Mutating a minibinder against a bacterial CBS domain-containing protein

The target, a CBS domain-containing protein: MRIAEVMTSDVAVVRPRDSVRHAAQRMDALNIGSLPVCDGKRLVGMITDRDITVRVTAAGLDPEGTEVSAAMSQDVRWCWADDDVEEVSELMGEAQVRRIPVINAEKRLVGVVSLGDLSTQHAPGTTETLEEVSTPSAPDRSGRGP

The starting binder, 68 residues long: MPLLTPAEEARFEALVAFFIANGYMTPDGWTNFAKVNEADDNDGELAAIIDEYFYLDYYYRRSRRARR

The two are predicted to dock like this:
Amino acid sequence: MRIAEVMTSDVAVVRPRDSVRHAAQRMDALNIGSLPVCDGKRLVGMITDRDITVRVTAAGLDPEGTEVSAAMSQDVRWCWADDDVEEVSELMGEAQVRRIPVINAEKRLVGVVSLGDLSTQHAPGTTETLEEVSTPSAPDRSGRGP
Amino acid sequence: MPLLTPAEEARFEALVAFFIANGYMTPDGWTNFAKVNEADDNDGELAAIIDEYFYLDYYYRRSRRARR
């Protein structure tokens, strides 16, 4: 099964010069914790709710006066649309990320995939890692990778 | 039928080292797209090297799956 078959292709993004407040509002409206940052159609980073909490709120900065580019993560873990679902699931576990951007051969953003997308479309073999029965799928922070 | 020749795999490994050395990626595989995009836009020789990296990375990932 390929990432293109399970990814979210109608991707919500923000721009580097958008305010952090705008990014936070998009996260809230869409009930997601991260957004790709794009300059045109090209990926330039990711911004997470943790980035905002640590780099803006904890720093005492004004969310309306702070640009996404100032708070975003510039180093990005990503995958190809043609990558195998199991290999990407392994990569996400190793990198400890819950959402990653999907790019095409022209290095353009074409989607986002989440652990939820992989679990919904994939066989439930990953349930064997849930040895803590009181916390069925996220006991020690998103299934810290092998 | 292997997707990459041994020479292409060796070339890819050299390009990975090059990307790490120039700050285009971290040693554990995180890519700095802002730096990659800047190099791609401003230096034709670097643009060709970057295109080669992404081309080989695409097939390298498929080769690893085929071997497993």

The site combines the target's exposed aromatics W78 and W80 with a hydrophobic patch around L43 and V76, flanked by basic R42, R77 and K107 and an acidic stretch from D82 to E87. The binder meets it with a loop around position 30 and its second and third helices.

All structures here are computer models, and every verdict on binding is a prediction from the modeled interface, not a measurement. Each design is compared with the reference, the best so far.

1. What does R to A at position 65 do? Predicted binding is improved, and this design becomes the reference. Alanine still rests against the target's D84 and E87. Meanwhile, the binder's R68 gains a salt bridge to E87, and its R61 hydrogen-bonds to the backbone of target W78. The shorter side chain may let these neighbors settle closer.

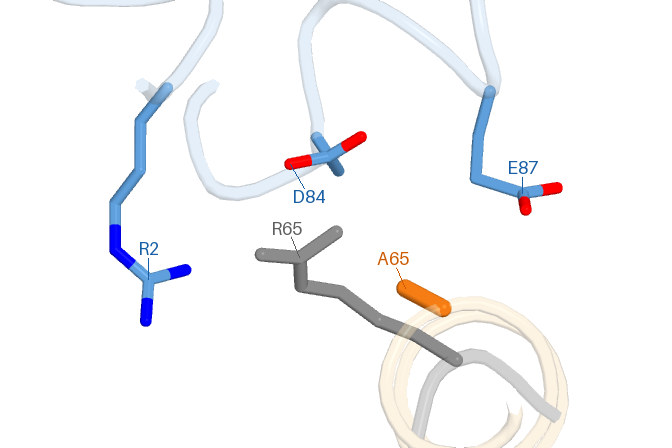
R to A at position 65 near target D84 and E87, with the old side chain gray, the new one orange and target residues blue. The close-ups each come from a single predicted structure, whose polar contacts are dashed; some don't hold up in repeat predictions, and the text doesn't count them.

2. How does F to Y at position 33, in the second helix, fare? Predicted affinity decreases. The phenylalanine lies among the target's L43, V76, W78 and I103. Tyrosine gains target V44 and a backbone hydrogen bond to Q74 but loses I103, suggesting that its hydroxyl fits this hydrophobic patch poorly.

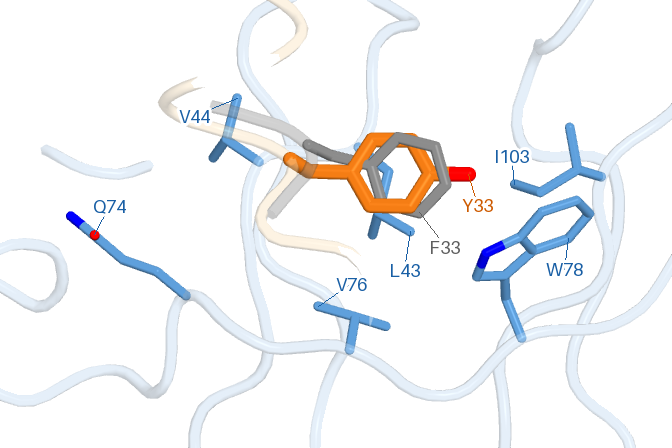
F to Y at position 33, with target L43, V76, W78 and I103.

3. And F to Y at position 54, in the third helix? Predicted binding is unchanged, so the reference stays. Either ring lies against the target's W78, W80 and K107, and the hydroxyl appears to be tolerated without adding anything.

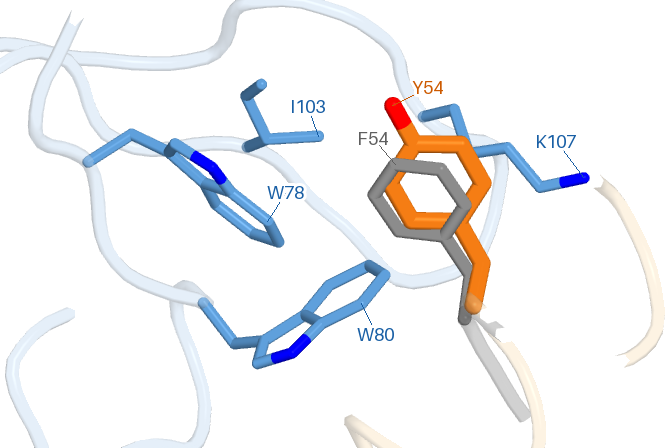
F to Y at position 54, with target W78, W80 and K107.

4. What about F to E at position 54? This is predicted to weaken binding. Glutamate forms a salt bridge with the target's K107 but no longer reaches W78. The charge pair apparently cannot make up for the missing ring.

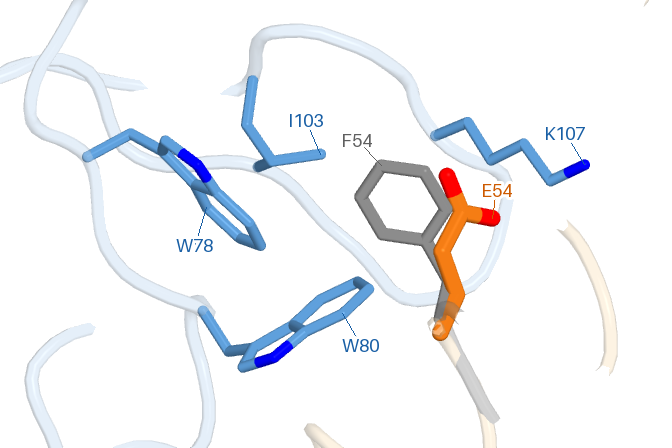
F to E at position 54, with target W78, W80 and K107.

5. What if F to Y at position 54 comes with R to W at position 62? The result is a predicted loss. Y54 keeps the ring's contacts, but W62 gives up arginine's hydrogen bond to the backbone of target D82 and finds no lasting partner. Since Y54 alone is neutral, the tryptophan is the likelier cause.

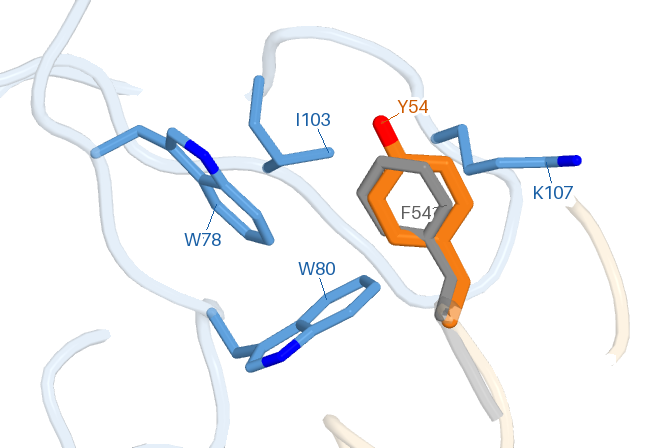
F to Y at position 54, with target W78, W80 and K107.

6. How do D to E at position 57 and R to T at position 62 fare? Together they are expected to reduce affinity. E57 preserves the hydrogen bond to the target's W80, but T62 falls out of contact, and the binder's R61 loses its hold on target W78. Either mutation could be responsible.

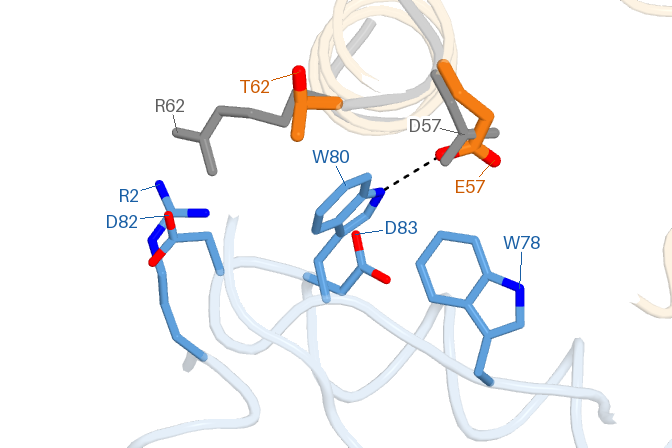
D to E at position 57 and R to T at position 62, with target W78, W80 and D82.

7. What follows from F to Y at position 33 with I to L at position 50? Predicted affinity decreases sharply. Y33 loses the target's V76 and I103, while L50 gives up isoleucine's contact with target K107. The drop exceeds that for Y33 alone, so the leucine probably adds to it.

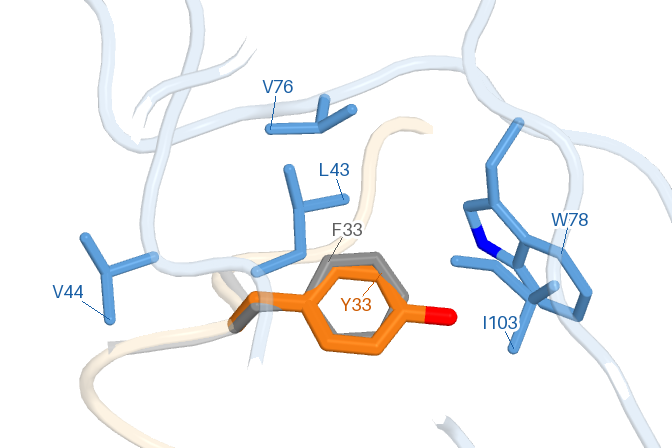
F to Y at position 33, with target L43, V76, W78 and I103.

8. What about Y to W at position 58 with R to F at position 61? Predicted binding is reduced. W58 still touches the target's W80 and hydrogen-bonds to D82. F61 merely rests on target D83, whereas arginine forms a salt bridge there, lies against both tryptophans and bonds to the W78 backbone. Those losses are a plausible cause, though neither mutation is tested alone.

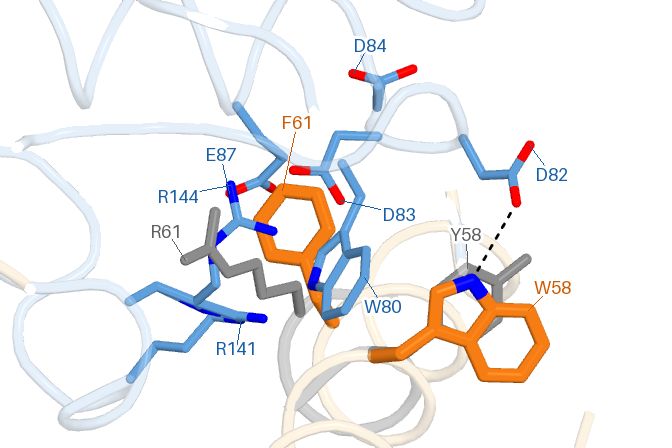
Y to W at position 58 and R to F at position 61, with target W80, D82 and D83.

9. Do D to E at position 28 and Y to Q at position 59 matter? They are predicted to weaken binding. Either acid at 28 only grazes the target's R77, and neither residue at 59 makes lasting contact. The binder's R61 loses target W78, but the mutated residues' own contacts do not explain the result.

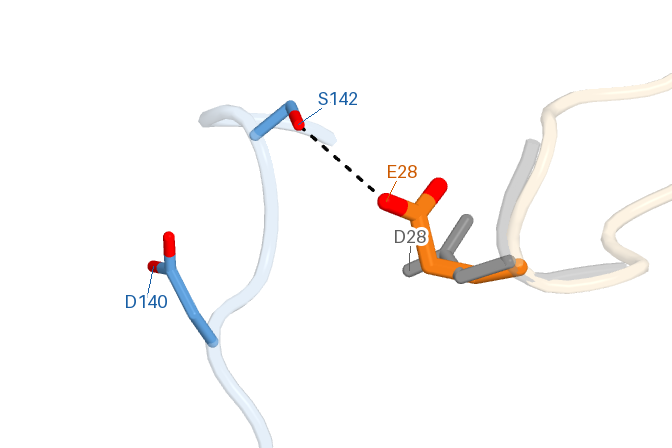
D to E at position 28, with target D140 and S142.

10. What happens with N to E at position 32 and N to Y at position 37? The predicted loss is large, and the binder can no longer be placed reliably. In the reference, N32 touches the target's Q74, while N37 lies against target R42 and hydrogen-bonds to the L43 backbone. A bulky ring or a new charge might disrupt this fit, but the uncertain structure cannot say which.

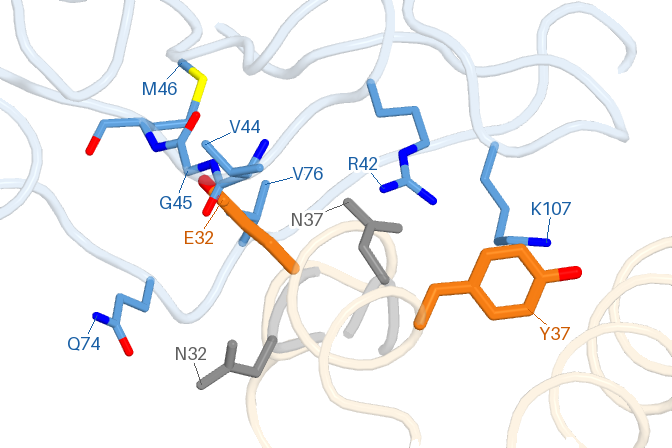
N to E at position 32 and N to Y at position 37, laid onto the earlier design's pose, with target R42, V44 and Q74.

11. What do A to P at position 65 and R to E at position 68 do to the tail? Predicted affinity decreases. Both positions leave the target, ending R68's salt bridges with its E86, E87 and E90. Proline may break the helix, and glutamate is probably repelled by these acids.

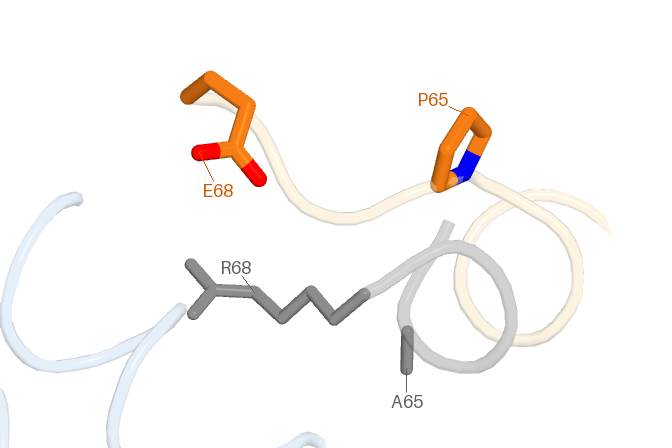
A to P at position 65 and R to E at position 68, with the old binder laid onto the new pose and no target residue near enough to draw.

12. How about N to R at position 32? Predicted binding is essentially the same, and the mutation is not kept. Arginine trades contact with the target's Q74 for a salt bridge to D75, apparently an even exchange.

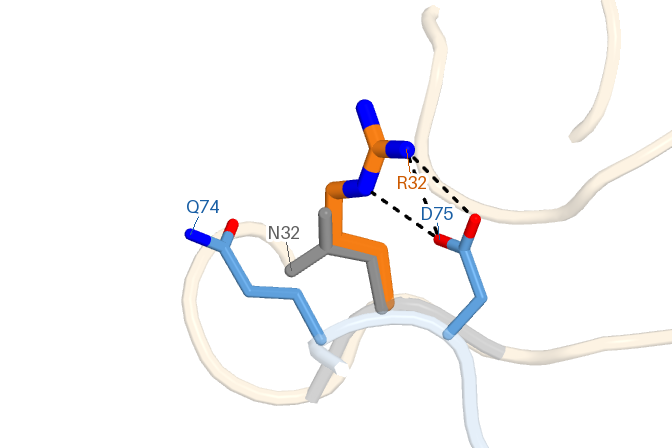
N to R at position 32, with target Q74 and D75.

13. What comes of M to S at position 1 with R to K at position 62? The pair is expected to enhance affinity, and both enter the reference. Position 1 has no lasting contact either way. R62 bonds to the backbone of target D82 but sits near the like charge of target R2, whereas lysine avoids R2 and forms a salt bridge with D82. That may explain the gain, though S1 could contribute.

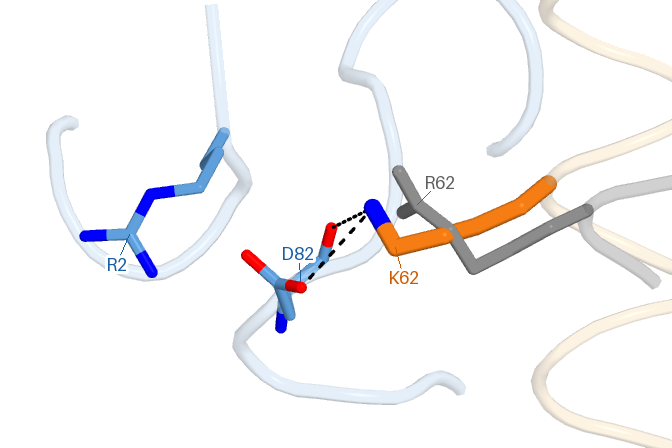
R to K at position 62, with target R2 and D82.

14. How does F to Y at position 33 fare with A to L at position 65? Predicted binding is greatly reduced. Y33 again loses the target's I103. L65 touches target D84 instead of E87, and the binder's R68 loses its salt bridge to target E90. Leucine may compound the tyrosine's cost by shifting the tail.

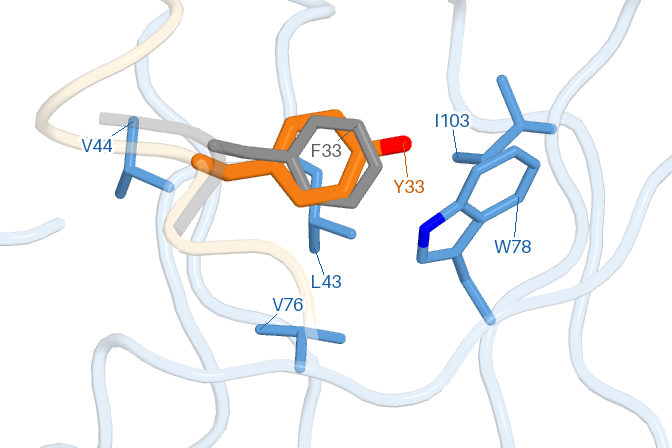
F to Y at position 33, with target L43, V76, W78 and I103.

15. What about G to T at position 29 with F to V at position 54? This is a predicted loss. T29 keeps the backbone hydrogen bond to the target's R77 and adds another, but V54 misses target W78. That echoes glutamate at 54, although replacing the loop's flexible glycine may also carry a cost.

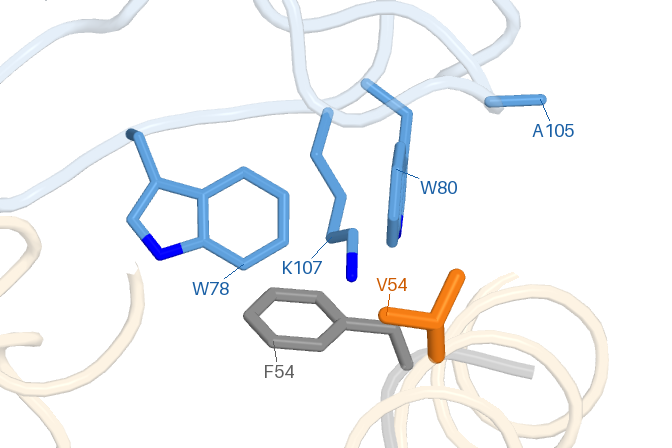
F to V at position 54, with target W78, W80 and K107.

16. And K to Q at position 62 with S to D at position 63? Predicted affinity increases, making this the reference. Q62 gives up the salt bridge and only brushes the target's R2 and D82, while position 63 stays out of contact. The contacts do not explain the gain, but that salt bridge is evidently dispensable.

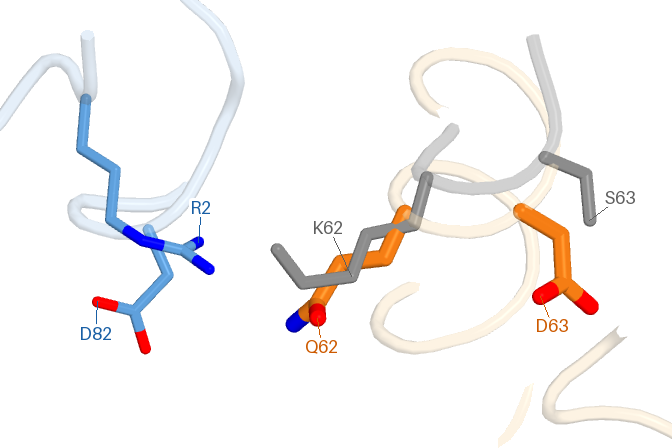
K to Q at position 62 and S to D at position 63, with target R2 and D82.

17. What do D to E at position 28 and A to V at position 65 bring? They are expected to reduce affinity. E28 still grazes the target's R77, and V65, like alanine, touches target D84. However, the binder's R61 loses its hydrogen bond to the target's W78 backbone. Valine suits helices less well than alanine, but E28 could equally be responsible.

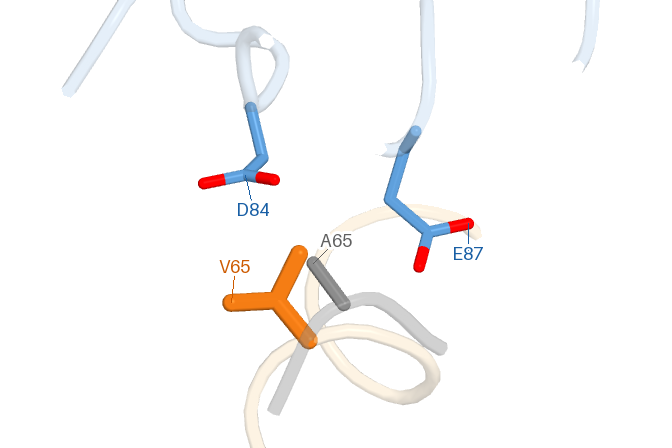
A to V at position 65, with target D84 and E87.

18. What results from D to N at position 40 with R to F at position 61? Predicted binding is much weaker. N40 loses a faint contact with the target's K107. F61 lies against target D83, E87 and L91, giving up both tryptophans, the backbone hydrogen bond and the salt bridge. Both designs with F61 lose ground, which points toward the arginine without isolating it.

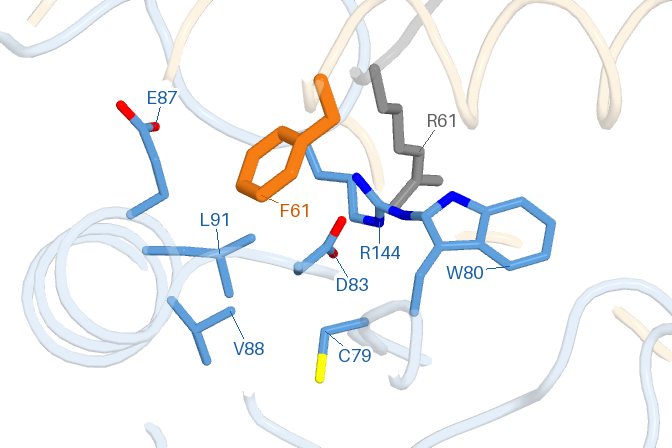
R to F at position 61, with target W80, D83, E87 and L91.

The best design is number 16, carrying S1, Q62, D63 and A65. It has a confidently modeled interface and is predicted to bind far better than the start.

Its sequence: SPLLTPAEEARFEALVAFFIANGYMTPDGWTNFAKVNEADDNDGELAAIIDEYFYLDYYYRQDRAARR

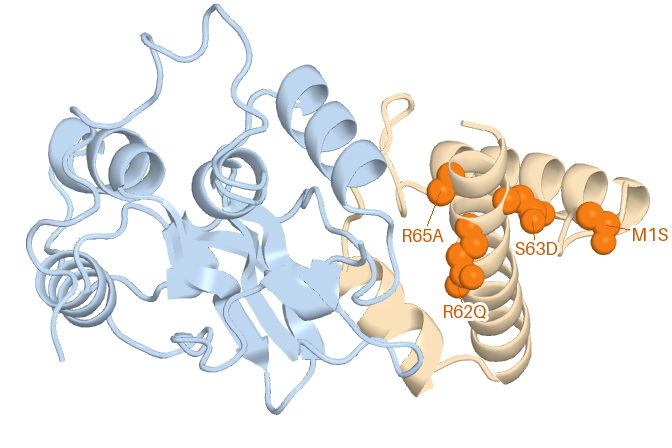
The final complex, with the target pale blue, the binder pale orange and side chains that differ from the start as orange spheres.

The predictions favor a binder that covers the target's tryptophans and hydrophobic patch. That means phenylalanine at 33 against target L43, V76, W78 and I103, phenylalanine or tyrosine at 54 against target W78 and W80, and arginine at 61 reaching both tryptophans and D83. The best design also keeps W30 against target V76 and R77, and hydrogen bonds from G29, T31, N37, D57 and Y58. Its D41 and D51 pair with target R42 and K107.

Toward the tail, the predictions favor a polar residue such as glutamine at 62, small alanine at 65, and arginine at 68 facing target E87 and E90. They disfavor tyrosine at 33 and losing the ring at 54. Less certainly, since these appear only in pairs, they argue against phenylalanine at 61, tyrosine at 37, tryptophan or threonine at 62, proline or bulkier hydrophobics at 65, and an acid at 68. An added salt bridge does not by itself raise predicted affinity.